Scientist: The target is a bacterial thioredoxin domain-containing protein, and the site spans helices and an adjoining loop. Our binder is a nanobody, numbered sequentially along its chain.

Target: MRELRAAGRPVFVNFTAAWCITCQVNDRVALSTANTRQLFSARSVAYLVADWTRHDPAITRQLERYGRSGVPLYLLYSPTTETPVVLPQLLTEDRVAQALNTL

Starting nanobody: EVQLQASGGGFVQPGGSLRLSCAASGATSSVEYMGWFRQAPGKEREFVSAINRYNANAHYYADSVKGRFTISRDNSKNTVYLQMNSLRAEDTATYYCAWLAADEYGEVYYYWGQGTQVTVSS

Predicted complex (target, then binder):
């Protein structure tokens, strides 16, 4: 992740799990849509997945840093700031676009 | 408190059709999405379809059901429907409705209905 930000790319981190109902909905309605993929591409956003399906301890610690005991968690890192934007847990294409506009 | 009642399952032959319904009782003003999931024996639960409460044109399908299933809703009845056409053996599963909401602080929660069995067999 640090290498991507050093290269000037925003980073979107999707904390998810295969069993997560909300994560599955958000993926289909807001993240994997053509419109959102186009917005990510236009802004050169690096898309990373933190897969918590098996409760990886490193991912659990990252969730806890944001006061979370579970998924989903969506973080958007600007190339120039240390603190990410935390997106809403329930997404629409407009909510993702609004977060991208803060870059 | 919202309670969900799913119905409309049954036995059909391949190529047949079923229509599932999921009616909600209680306050649903914070609900953003209404959707369907399914789980076959020995498999993980999978997304089938969802529709946005406020924009009926915002509807979504798993690739495996596109063109065969149609989701719709009637907000005046607090009900979501799944029309399932051209059914195949692999559609055999327990179908669950889920209604997804967020509170004023953005914390997500959902309501999960009782399942209704769909069996497609010759």
């Amino acid at each position: 992740m640090r290498e991507l930000r050093a290269a000037g790319r925003p980073v979107f981190v999707n904390f998810t799990a295969a069993w997560c109902i909300t994560c599955q909905v958000n993926d289909r309605v807001a993240l994997s849509t053509a419109n959102t993929r186009q917005l990510f591409s236009a802004r050169s956003v690096a898309y990373l997945v933190a897969d918590w399906t098996r409760h990886d301890p490193a991912i659990t610690r990252q969730l806890e840093r944001y006061g979370r005991s579970g998924v989903p968690l969506y973080l958007l890192y600007s190339p120039t700031t240390e603190t990410p934007v935390v997106l809403p847990q329930l997404l629409t294409e407009d909510r993702v676009a609004q977060a991208l506009n803060t870059l | 408190e919202v309670q969900l009642q799913a119905s409309g399952g049954g036995f059909v032959q391949p190529g047949g059709s079923l229509r599932l319904s999921c009616a909600a009782s209680g306050a649903t003003s914070s609900v953003e999405y209404m959707g369907w999931f399914r789980q076959a024996p020995g498999k993980e639960r999978e997304f089938v379809s969802a529709i946005n409460r406020y924009n009926a044109n915002a509807h979504y399908y798993a690739d495996s059901v596109k063109g065969r299933f149609t989701i719709s809703r009637d907000n005046s009845k607090n009900t979501v429907y799944l029309q399932m056409n051209s059914l195949r053996a692999e559609d055999t599963a327990t179908y669950y409705c889920a209604w997804l909401a967020a509170d004023e602080y953005g914390e997500v929660y959902y309501y999960w209905g009782q399942g209704t069995q769909v069996t497609v067999s010759s």

Colleague: All structures and binding outcomes here are computed predictions, not measurements. Each candidate is compared with the parent, the best design so far.

Scientist: What's the likely effect of Tyr33Glu, Glu107Asp and Val108Asn?

Colleague: Likely a large loss in binding. In the parent, CDR1's Tyr33 lies against target Val25, Val29 and Leu90, and CDR3's Val108 also meets Leu90. Polar replacements may suit that greasy surface poorly, though no reliable pose emerges.

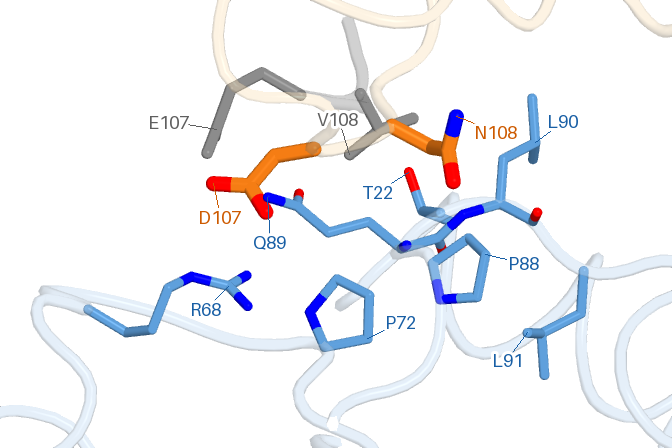
Val108Asn and Glu107Asp are overlaid on the parent's pose near target Gln89 and Leu90, with old side chains gray, new ones orange and target residues blue. The close-ups each come from a single predicted structure, whose polar contacts are dashed; the text follows the consensus of the predictions, so the two can differ.

Scientist: Do Tyr33Asn, Leu100Thr and Tyr110Glu cost us any binding?

Colleague: Yes, predicted binding falls sharply, and placement is uncertain. Besides Tyr33, we replace CDR3's Leu100, which touches target Thr22, Val25 and Leu90, and Tyr110, which rests on target Ile21. Losing so much hydrophobic surface is a plausible cause.

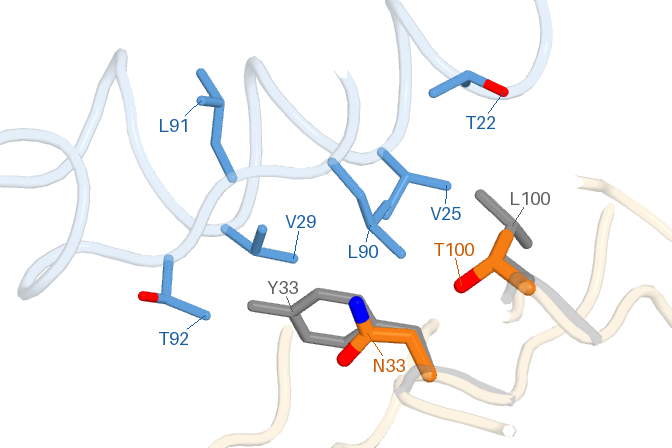
Tyr33Asn and Leu100Thr are overlaid on the parent's pose near target Val25 and Leu90.

Scientist: What happens to binding with Glu32Gln, Tyr33Leu and Glu107Leu?

Colleague: It likely goes far down, with no dependable pose. Glutamine lacks the charge for Glu32's salt bridge to target Arg95, and leucine side chains cannot reproduce the hydrogen bonds from Tyr33 to target Leu91's backbone or Glu107 to target Gln89.

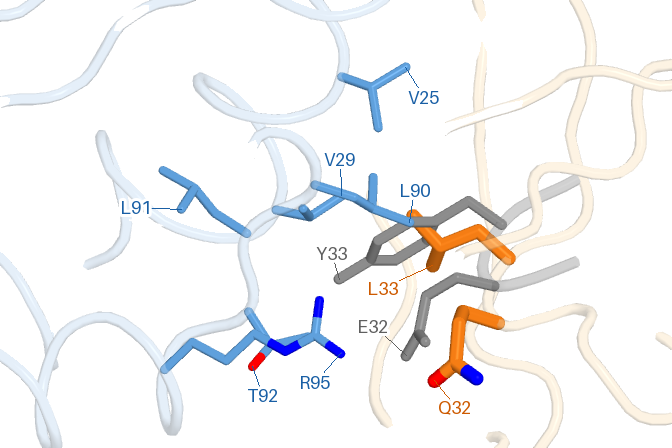
Tyr33Leu and Glu32Gln appear near target Leu91 and Arg95.

Scientist: What's the likely effect of Ala56Pro and Ala101Val?

Colleague: Likely a gain, and both carry forward. Position 56 in CDR2 makes no lasting contact, and 101 in CDR3 only grazes target Leu90, before and after. Elsewhere, framework Glu44 reaches target Trp19 and Tyr110 hydrogen-bonds to target Thr22's backbone, while some packing disappears. The benefit may come indirectly, through loop shape.

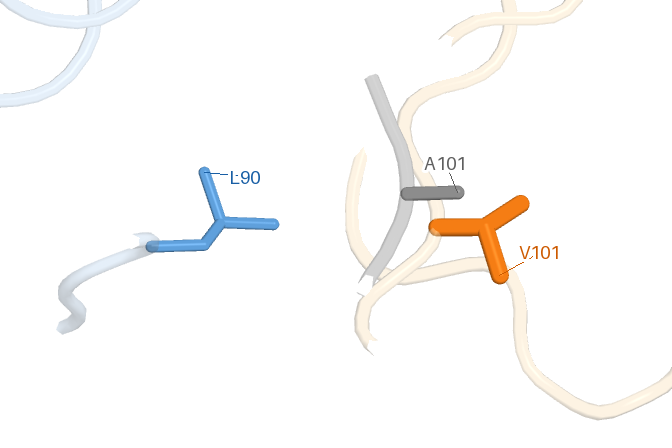
Ala101Val appears beside target Leu90.

Scientist: Do Glu32Gly, Tyr33Gly and Gly106Asn cost us anything?

Colleague: Yes, much of the predicted binding, and the candidate cannot be placed reliably. The glycines remove the side chains reaching target Arg95 and Leu91, and may loosen CDR1. The substitution at CDR3's Gly106, which skims target Gln89, cannot be judged separately.

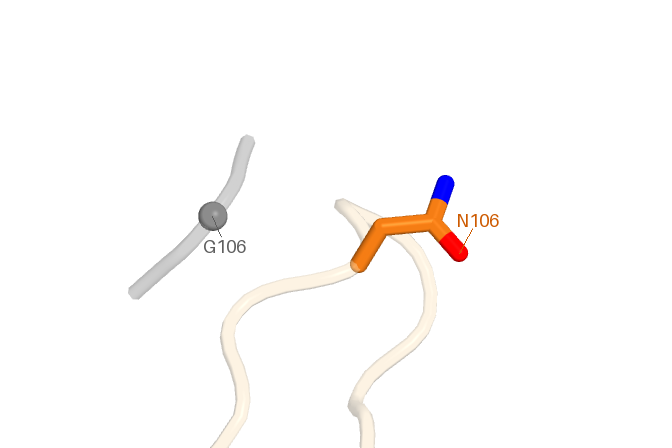
Gly106Asn is overlaid on the parent's pose, with no target residue close enough to draw.

Scientist: What happens with Gly106Tyr and Tyr110Trp?

Colleague: Binding likely drops steeply, leaving the pose unresolved. The parent's Tyr110 hydrogen-bonds to target Thr22. Tryptophan is larger and lacks that hydroxyl, while tyrosine at 106 could crowd the binder's loop.

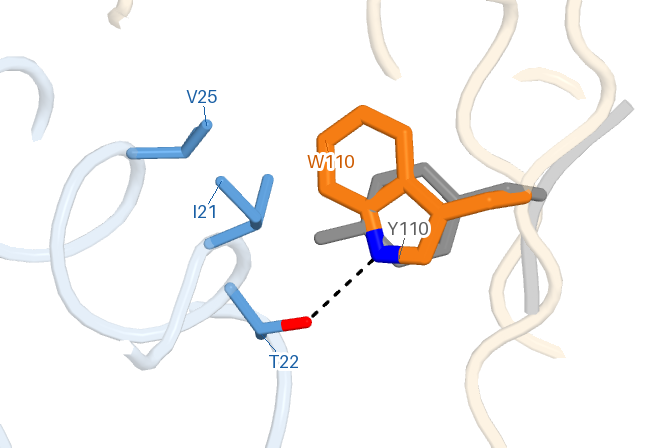
Tyr110Trp appears near target Ile21, Thr22 and Val25.

Scientist: What's the likely effect of Glu107Pro and Val108Ser?

Colleague: Likely a loss. Proline gives up Glu107's hydrogen bond to target Gln89. Serine forms its own bonds there but loses valine's packing against target Leu90, suggesting that the new polar contacts don't repay what is removed.

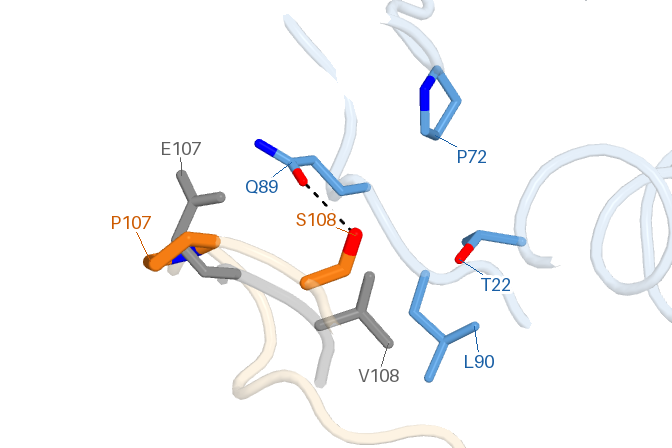
Val108Ser and Glu107Pro appear near target Gln89 and Leu90.

Scientist: Do Tyr54Arg and Asn57Asp cost us any binding?

Colleague: No, predicted binding improves, and this becomes the parent. Neither CDR2 position touches the target consistently, before or after. Binder Val108 gains a backbone hydrogen bond to target Gln89, while Glu32 leaves target Thr92. No direct contact explains the gain.

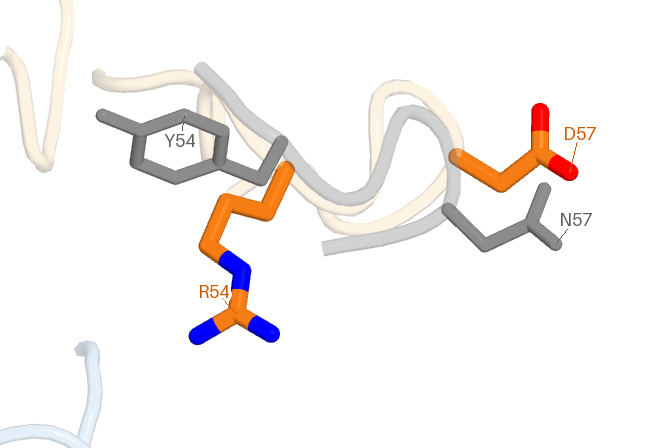
Tyr54Arg and Asn57Asp appear with no target residue close enough to draw.

Scientist: What happens to binding with Gly106His and Glu107Leu?

Colleague: It likely goes far down. In this parent, Gly106 forms a backbone-to-backbone hydrogen bond with target Gln89. Histidine merely brushes that residue, and leucine loses Glu107's faint contact. Glycine's flexibility may be what permits the close approach.

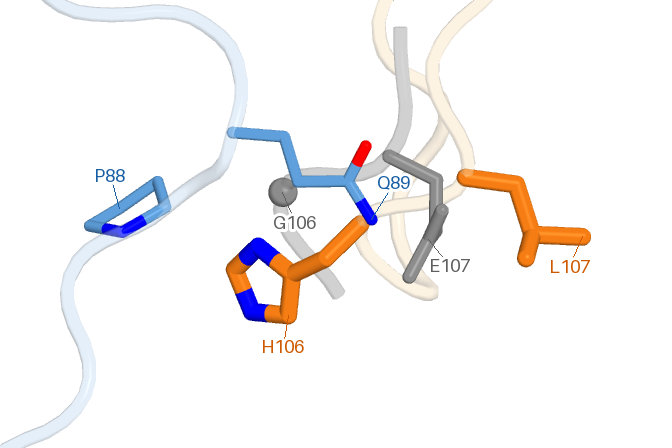
Gly106His and Glu107Leu appear near target Pro88 and Gln89.

Scientist: What's the likely effect of Tyr33Gly, Gly106Ile and Val108Pro?

Colleague: Likely a heavy loss, without a trustworthy pose. Tyr33's ring is gone, and both binder positions that bond to target Gln89 through their backbones are altered. Branched isoleucine and proline, which has no amide hydrogen, could disrupt that pairing.

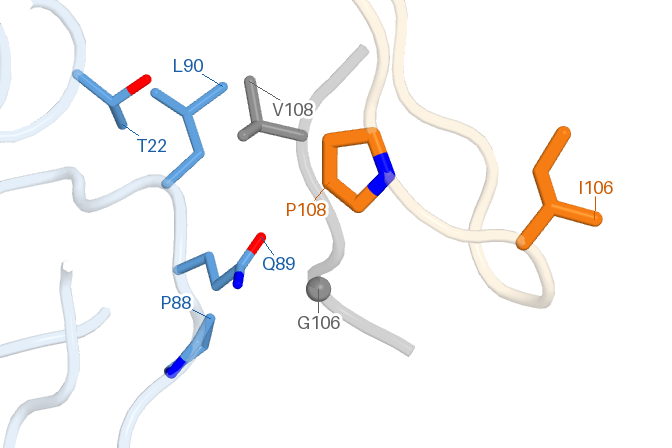
Val108Pro and Gly106Ile are overlaid on the parent's pose near target Gln89 and Leu90.

Scientist: Do Gly106Met and Tyr110Arg cost us anything?

Colleague: Yes, expected binding is far weaker, and the new contacts are uncertain. Arginine puts a charge where Tyr110's ring covers hydrophobic target Ile21, and methionine may hinder the backbone's approach to target Gln89.

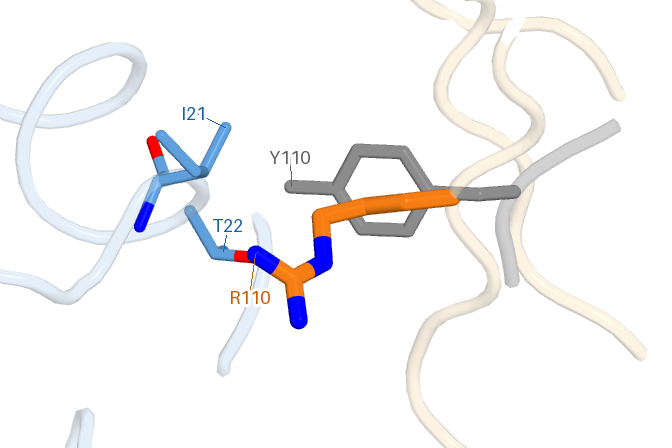
Tyr110Arg appears beside target Ile21 and Thr22.

Scientist: What happens with Tyr33Gly and Glu107Gly?

Colleague: Binding likely plunges, and no convincing pose emerges. Glu107 hardly reaches target Gln89, whereas Tyr33 nestles against target Val29, Leu90 and Thr92. That makes the missing tyrosine the stronger suspect, though its effect isn't isolated.

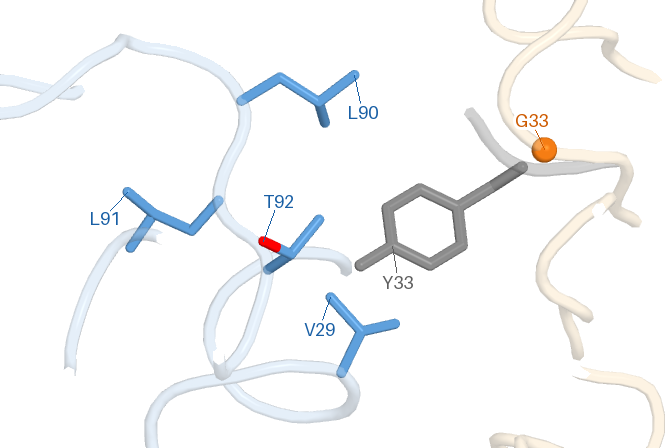
Tyr33Gly is overlaid on the parent's pose near target Val29, Leu90 and Thr92.

Scientist: What's the likely effect of Leu100Ser and Tyr110Asp?

Colleague: Likely a large loss. Serine gives up leucine's packing on target Val25 and Leu90, and aspartate bonds to target Ile21's backbone in place of tyrosine's contacts. The binder shifts, breaking Glu32's salt bridge to target Arg95, so the original pair may help hold its orientation.

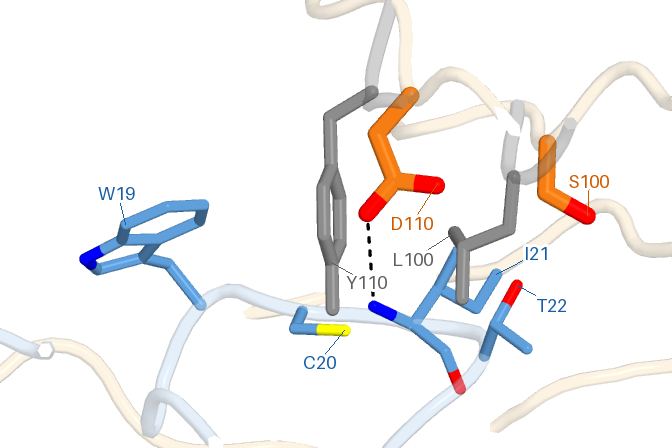
Tyr110Asp and Leu100Ser appear near target Ile21 and Thr22, with the parent overlaid on the new pose.

Scientist: Do Asn52Ser, Ala102Leu and Glu104Asp cost us any binding?

Colleague: No, a gain is predicted, and all three are kept. In CDR3, Ala102 touches only target Leu90, while leucine also reaches Pro88 and Arg95. Binder positions 52 and 104 still make no lasting contact. Broader packing plausibly helps, although binder Arg54 now sits near the like-charged target Arg95.

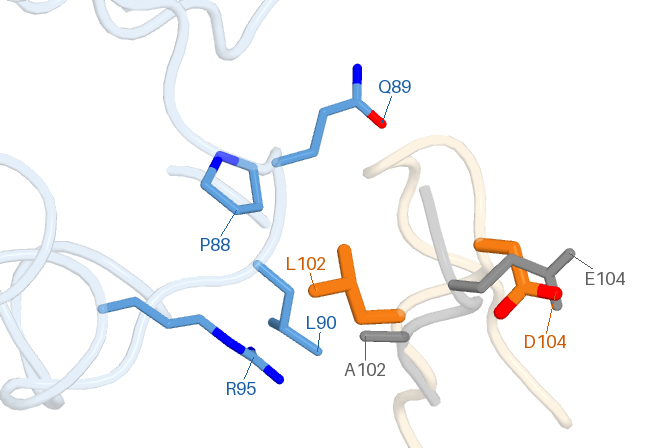
Ala102Leu and Glu104Asp appear with target Pro88, Leu90 and Arg95.

Scientist: What happens to binding with Leu100Tyr and Gly106Tyr?

Colleague: It likely falls a long way, with placement unclear. Leu100 fits against target Val25 and Leu90, where tyrosine may be too bulky. Replacing Gly106 again risks its backbone bond to target Gln89.

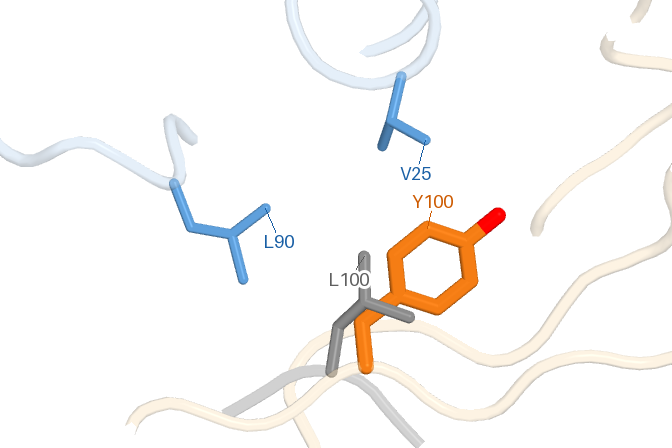
Leu100Tyr appears beside target Val25 and Leu90.

Scientist: What's the likely effect of Tyr33Trp and Leu102Arg?

Colleague: Likely a severe loss, with no reliable structure to explain it. Tryptophan lacks the hydroxyl Tyr33 offers target Leu91, and arginine could be repelled by target Arg95, which Leu102 lies against.

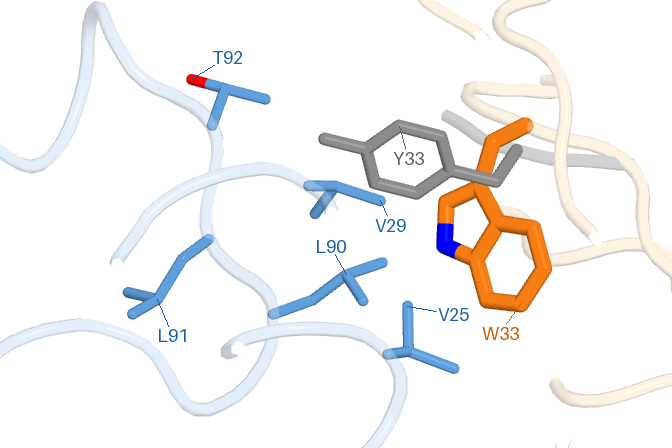
Tyr33Trp is overlaid on the parent's pose near target Val29, Leu90 and Leu91.

Scientist: Do Tyr33Phe and Tyr110Phe cost us anything?

Colleague: Yes, a great deal of predicted binding. Both rings keep their packing, but their hydrogen bonds to target Leu91 and Thr22 vanish, as does Val108's to target Gln89. Since only the hydroxyls are removed, at least one appears important.

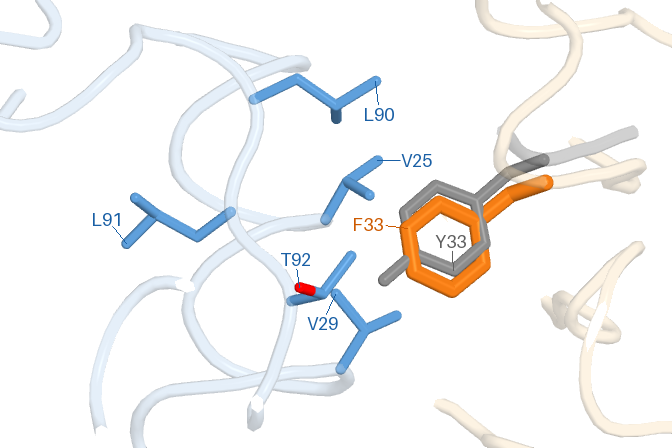
Tyr33Phe appears near target Val29, Leu90 and Leu91.

Scientist: What happens with Tyr33Pro and Val101Ile?

Colleague: Binding likely goes far down, and the pose is uncertain. Proline removes Tyr33's ring and hydroxyl and may distort CDR1. Val101 only grazes target Leu90, so contacts say little about that substitution.

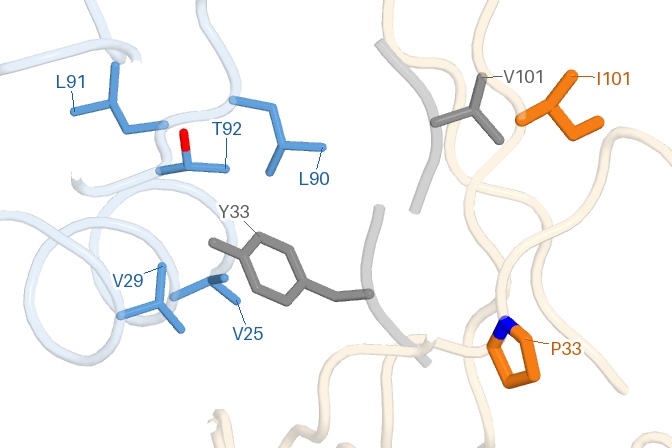
Tyr33Pro and Val101Ile are overlaid on the parent's pose near target Val29 and Leu90.

Scientist: Which design comes out best overall?

Colleague: The one carrying Asn52Ser, Tyr54Arg, Ala56Pro, Asn57Asp, Ala101Val, Ala102Leu and Glu104Asp. It is predicted to bind far better than the start, with a confidently modelled interface.

Final nanobody: EVQLQASGGGFVQPGGSLRLSCAASGATSSVEYMGWFRQAPGKEREFVSAISRRNPDAHYYADSVKGRFTISRDNSKNTVYLQMNSLRAEDTATYYCAWLVLDDYGEVYYYWGQGTQVTVSS

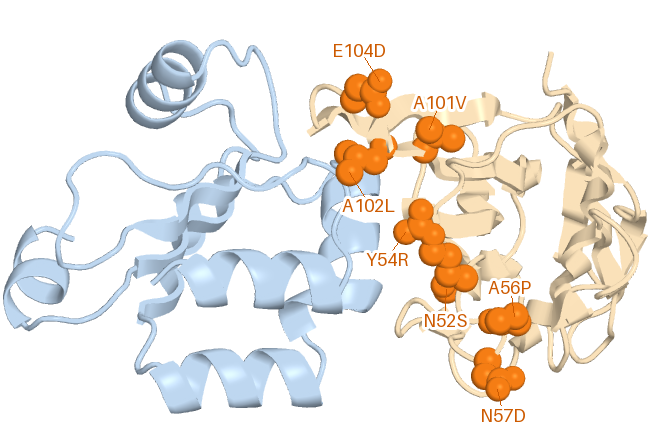
The final complex shows the target in pale blue and the binder in pale orange, with substituted side chains as orange spheres.

Scientist: So what does this target want from a binder?

Colleague: The predictions favor hydrophobic cover over target Ile21, Val25, Val29 and Leu90, edged with hydrogen bonds. On the binder, that means tyrosines at 33 and 110, aliphatic side chains at 100, 102 and 108, and glycine at 106, whose backbone pairs with target Gln89. Framework Phe37, Phe47, Tyr60 and Trp112 add packing, though they are never varied, while binder Glu32 and Asp63 form salt bridges with target Arg95 and Arg28, respectively.

Substitutions always come in groups here, so individual roles remain inferences. Still, the predictions argue against stripping both tyrosine hydroxyls, adding bulk at binder position 106, or putting polar or charged side chains in place of those covering the target's hydrophobic patch.